Biochemist: The target is phosphohistidine phosphatase from Propionibacteriales.

Target sequence: MKRTLVLMRHAKSSWTTDQPDFRRPLNERGVKDATAAGDILSRYPIGAVRASAATRTRETWQNAVEGGARCTDVEFLDDLYGAWPDRVLDVVRQLPEQVNTAVILGHEPTMSEVLHEVVSRWQFAGGPPDAFPTCTMAFIEFKKPWSDLKPGHGRLVRFESPRG

Starting minibinder: QRIRIHLEPENISKEIRRKLRKALLEYIRENIKKFAKEDDDNHRFVQLTVNGKKYRAMITRARDDDDDDDDDDVYDFSVNVRPAQ

Co-folded model of the target and the binder:
Amino acid sequence: MKRTLVLMRHAKSSWTTDQPDFRRPLNERGVKDATAAGDILSRYPIGAVRASAATRTRETWQNAVEGGARCTDVEFLDDLYGAWPDRVLDVVRQLPEQVNTAVILGHEPTMSEVLHEVVSRWQFAGGPPDAFPTCTMAFIEFKKPWSDLKPGHGRLVRFESPRG
Amino acid sequence: QRIRIHLEPENISKEIRRKLRKALLEYIRENIKKFAKEDDDNHRFVQLTVNGKKYRAMITRARDDDDDDDDDDVYDFSVNVRPAQ
Repeated sequence: MKRTLVLMRHAKSSWTTDQPDFRRPLNERGVKDATAAGDILSRYPIGAVRASAATRTRETWQNAVEGGARCTDVEFLDDLYGAWPDRVLDVVRQLPEQVNTAVILGHEPTMSEVLHEVVSRWQFAGGPPDAFPTCTMAFIEFKKPWSDLKPGHGRLVRFESPRG
Repeated sequence: QRIRIHLEPENISKEIRRKLRKALLEYIRENIKKFAKEDDDNHRFVQLTVNGKKYRAMITRARDDDDDDDDDDVYDFSVNVRPAQ
């Protein structure tokens, strides 16, 4: 009955390559941070991952796996690169209902906007966080089916910005 | 210093596109430091009102190669716009 949505921003990326933005890789700090995120994620039974297909989001997940994260249902989606928030919500609403914990791995400003739309109960008082740094994971609990997710249904229960 | 905008979608009237372009140029100039290269994501959302209607714009910096001297900096942006309703 309780579902956990993890909104995750990719880890720190490099600006020293000649790659287009879509293909920019993680830098060394980003690799270490993503591995640290993986250790945190290893404690959750992740049933689905839906990630932007950009290189930096792919590499964030790959390094999270190196850090202990596990999931067999991982999809990389082109339209989560530079997505409007309503597309992210549609992806969430289409998650398999047997999944209890899911990760959405994407980009700013979209992760912040989805967070602020979904959450009405801020566990740490004082309201929404001011920032969503690289490699941040927002853990949101709600009791509705994925397909019935509506604004304000969520409670923010954990907000982590791991650094390796 | 120079700002170029590639505005989409194409199916907006010429008058509205011109007004959106002007509003976007003003916003980008006033906020140019927020589009610095070291930000790991180059997207920003802004809401604009043109002729009493609200639009949402997703502004993305599209520069691939910017290692030149400061004198010839050109900032390229791709902007996707949709009604805010």

Structural biologist: The structures are models, so every effect on binding is a prediction rather than a measurement.

Biochemist: What does D39N/R82F do to the binder?

Structural biologist: Its D39 forms a salt bridge with target R9, while its R82 lies against target W84 and pairs with D86. Predicted affinity decreases, and no reliable binding pose emerges. Both replacements remove a complementary charge, so either could be responsible.

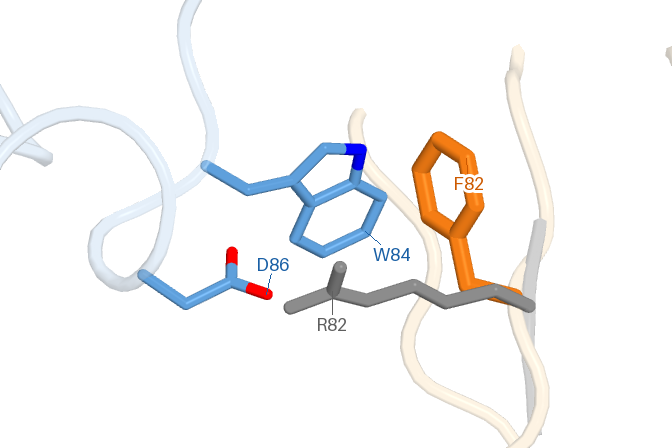
R82F, overlaid on the earlier pose near target W84 and D86, with the old side chain gray, the new one orange and target residues blue. Here and below, any dashes link polar atoms that lie close in one sampled model; the text goes by what most predictions agree on, which may be fewer bonds.

Biochemist: And D39F alone, at the partner of target R9?

Structural biologist: A large predicted loss, with the binder's placement uncertain. Phenylalanine probably brings unwelcome bulk to a charged site, besides giving up the salt bridge.

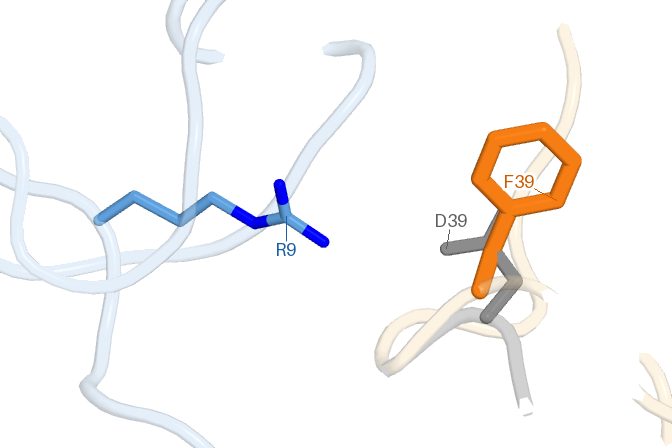
D39F beside target R9.

Biochemist: What about M58L?

Structural biologist: This strand methionine rests on target G82 and W84. Leucine is predicted to diminish binding and yields no dependable pose. Both are hydrophobic, so the unbranched, flexible methionine may simply fit better.

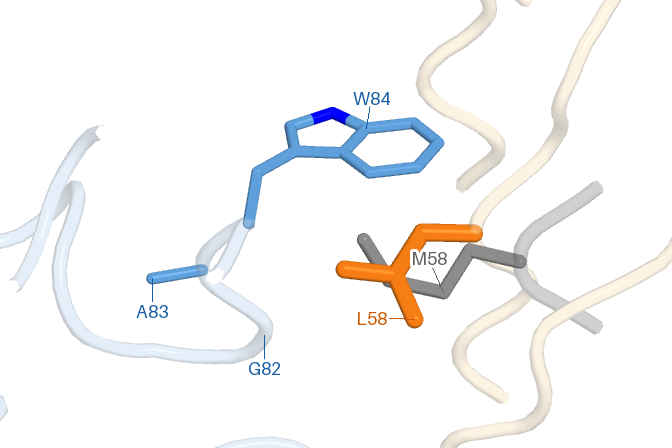
M58L with target G82, A83 and W84.

Biochemist: How does D64V/R82T fare?

Structural biologist: Binder D64 only grazes target P20, while R82 engages target W84 and D86. Predicted affinity decreases sharply, and the docking is unresolved. Threonine lacks arginine's reach and charge, a plausible cause, though valine may contribute.

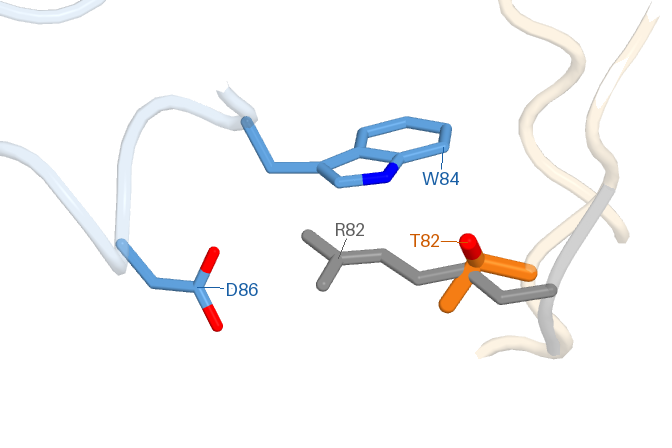
R82T, overlaid on the earlier pose near target W84 and D86.

Biochemist: F45N changes a strand residue that contacts target W84, P85, P109 and E113. What follows?

Structural biologist: A predicted loss, without a trustworthy pose. A small polar amide probably cannot cover the tryptophan and proline rings as phenylalanine does.

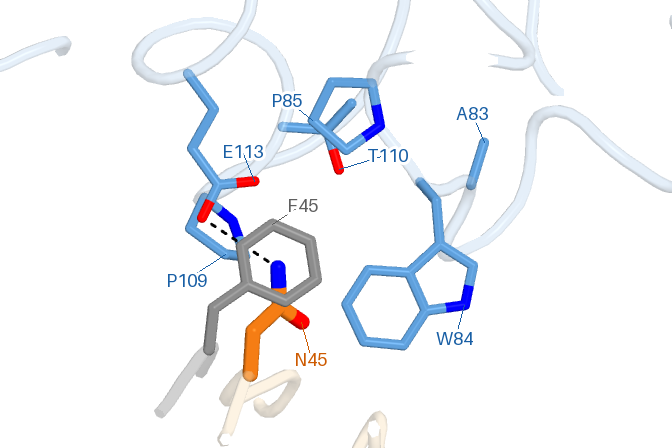
F45N among target W84, P85, P109 and E113.

Biochemist: And M58F/R82K, where both original residues touch target W84?

Structural biologist: The pair is predicted to diminish binding, and the model settles on no clear arrangement. Phenylalanine may fit poorly, or lysine, though positive, may miss arginine's flat contact with the indole. The starting design remains the incumbent.

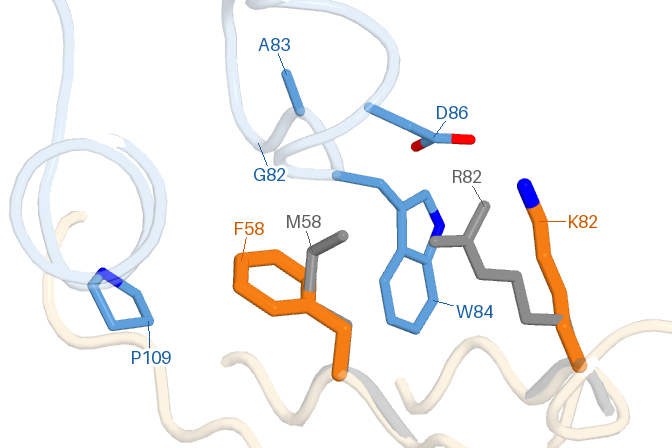
M58F/R82K, overlaid on the earlier pose near target G82, W84, D86 and P109.

Biochemist: What happens with R61L?

Structural biologist: Binder R61 sits on a strand with no persistent target contact. The replacement is predicted to boost binding, and this variant becomes the incumbent. Leucine only brushes target D21, but binder N42 now packs against and hydrogen-bonds to D21, and binder H43 reaches target Y81. Binder D40 loses its backbone hydrogen bond to target R56, and D41 its packing on target E108. The benefit may be indirect, through a shift in how the binder sits.

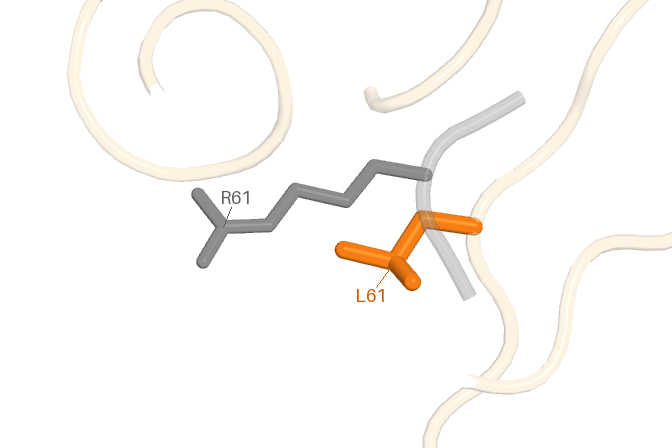
R61L, with no target residue near enough to draw.

Biochemist: With L61 in place, what does H43M/T60V do?

Structural biologist: Binder H43 lies against target Y81, G82 and H107, and T60 against Y81. The result is a large predicted gain, so both replacements carry forward. They keep the same partners, while binder M58 reaches target P109 and D41 gains contacts with target R56 and E108. Binder D40 loses contacts around target H10, K12 and S13. Less polar side chains probably suit the Y81 surface, since burying them costs less desolvation, but the credit belongs to the pair.

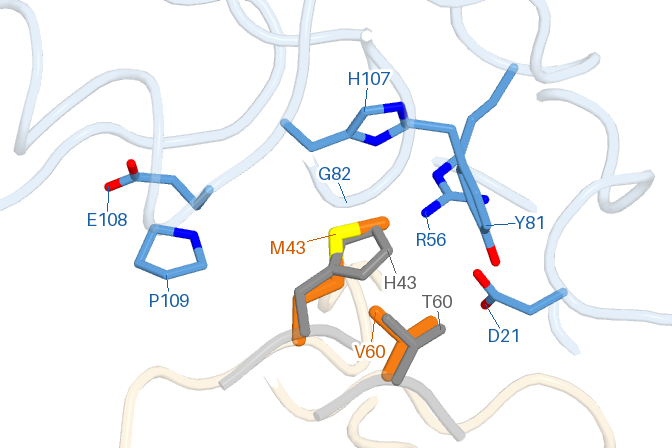
H43M/T60V near target Y81, G82 and H107.

Biochemist: What about E38P, at a loop residue resting on target W15?

Structural biologist: Predicted affinity is essentially unchanged, and the incumbent stays. Proline barely reaches W15. Binder D40 recovers contacts around target H10, K12 and S13 as D41 gives up its recent gains, perhaps an even trade.

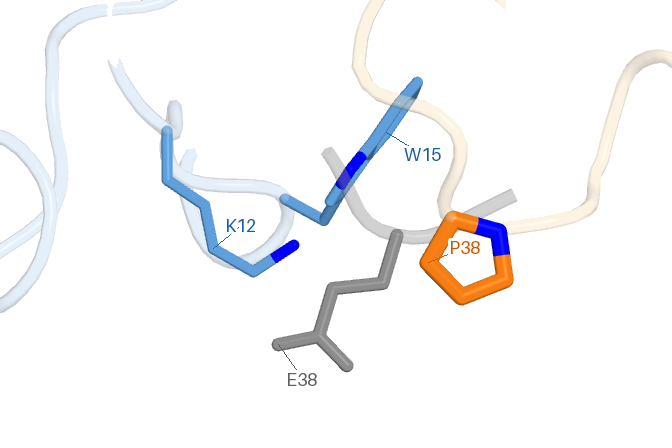
E38P near target K12 and W15.

Biochemist: And V60F/N80Q?

Structural biologist: Binder V60 touches target Y81, and N80 hydrogen-bonds to target W84. This one is a predicted loss. Glutamine keeps that bond and phenylalanine touches both Y81 and target D21, but binder M43 loses target Y81 and H107. The larger ring may displace the methionine, although the glutamine cannot be cleared.

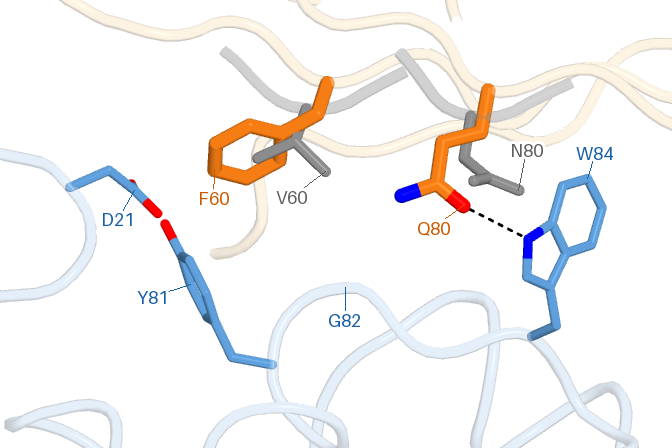
V60F/N80Q with target D21, Y81, G82 and W84.

Biochemist: How does R63F compare with the incumbent?

Structural biologist: Binder R63 leans on target P20. Predicted binding holds about steady. Phenylalanine leans there too, suggesting that either a ring or arginine's aliphatic stem can supply this contact.

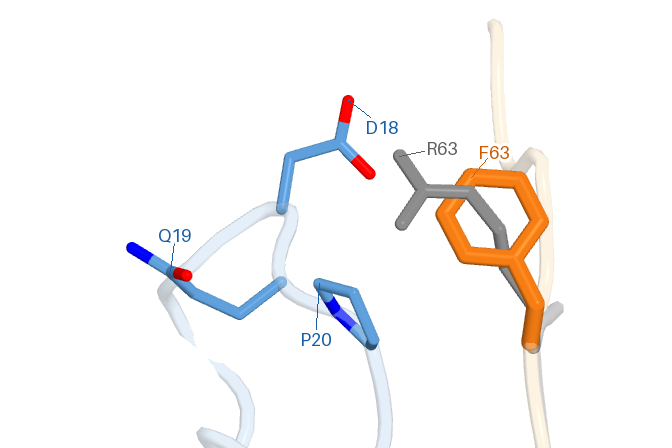
R63F beside target D18, Q19 and P20.

Biochemist: P9S alters a binder loop residue with no lasting target contact. What is the effect?

Structural biologist: No appreciable predicted change. Serine also stays clear of the target, and small shifts around binder D40 and D41 seem to matter little.

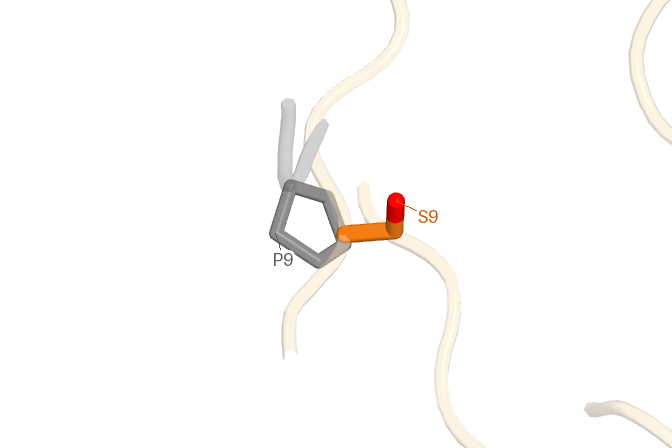
P9S, with no target residue close enough to show.

Biochemist: And D71G?

Structural biologist: This loop aspartate has no stable target partner either. The replacement is predicted to be neutral. Glycine adds no contact, and the interface stays as it is.

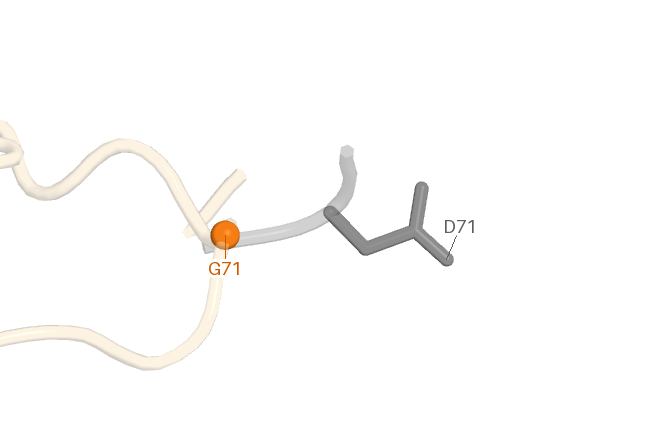
D71G, with the old binder overlaid on the new pose and no target residue in range.

Biochemist: What does A36L/K37A do?

Structural biologist: In the binder's loop, A36 packs against target W15 and K37 skims it. Predicted affinity decreases. Neither new residue maintains a target contact. Losing both touches may matter, or the loop's shape may change, but the replacements cannot be separated.

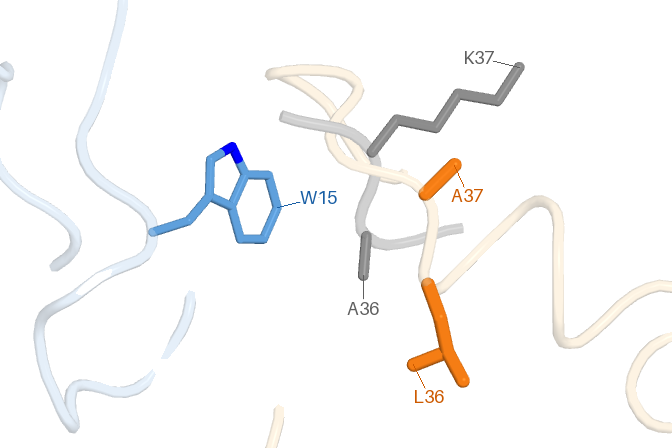
A36L/K37A near target W15.

Biochemist: And A36Y alone, at that same W15 contact?

Structural biologist: Predicted binding is about level with the incumbent. Tyrosine also leaves W15, so the alanine's contact appears dispensable by itself. Binder D39 regains its salt bridge with target R9, which has lapsed in the incumbent, and D40 picks up contacts while D41 loses some, possibly balancing out.

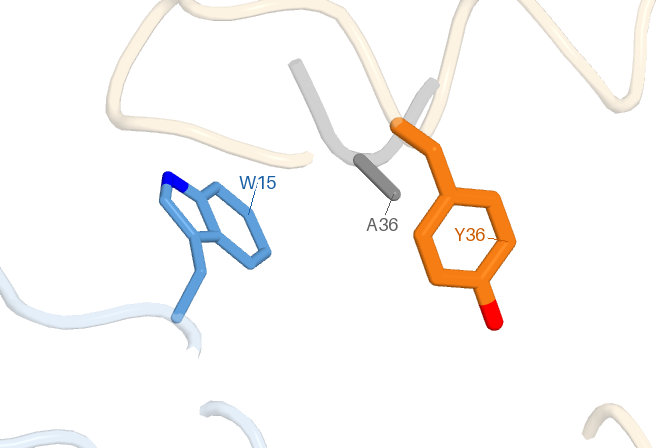
A36Y near target W15.

Biochemist: What about R56L on the binder?

Structural biologist: That strand arginine lies on target W84 and forms a salt bridge with target E113. Leucine is predicted to diminish binding. It keeps the W84 packing but cannot pair with E113, and the hydrogen bonds from binder N42 to target D21 and binder N80 to W84 also go. Hydrophobic contact alone seems insufficient here.

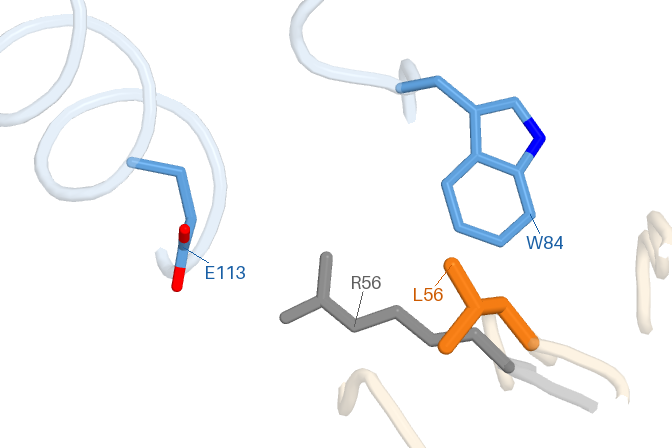
Binder R56L with target W84 and E113.

Biochemist: Which design comes out best overall?

Structural biologist: The incumbent, carrying H43M/T60V/R61L. It shows a large predicted gain over the start, with a confidently modelled interface.

Final sequence: QRIRIHLEPENISKEIRRKLRKALLEYIRENIKKFAKEDDDNMRFVQLTVNGKKYRAMIVLARDDDDDDDDDDVYDFSVNVRPAQ

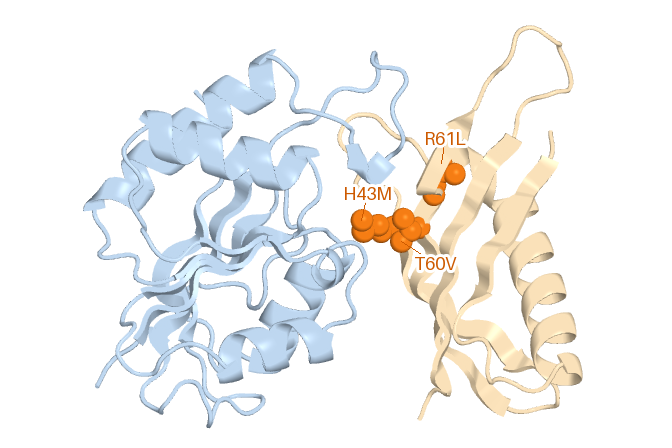
The final complex, with the target pale blue, the binder pale orange and side chains that differ from the start as orange spheres.

Biochemist: What does this target want from a binder?

Structural biologist: The predictions favor nonpolar side chains of the right shape across target Y81, G82, W84 and P109: binder M43 and V60 together, a flexible M58 and an aromatic F45. Around target W84, they favor binder arginines at 56 and 82, which combine packing with salt bridges to target E113 and D86, although 82 never changes alone. Leucine is preferred to arginine at binder position 61, despite little direct contact.

The models also place an acidic loop at the target's basic pocket. Binder D41, never replaced, pairs with target R9 and R56 and hydrogen-bonds to H10 and H107, while binder N42 bonds to target D21.

The predictions argue against phenylalanine at binder position 39, a small polar residue at 45, leucine at 56 or 58, and probably extra bulk at 60. Binder positions 9, 36, 38, 63 and 71 tolerate the single replacements tried, with no predicted benefit.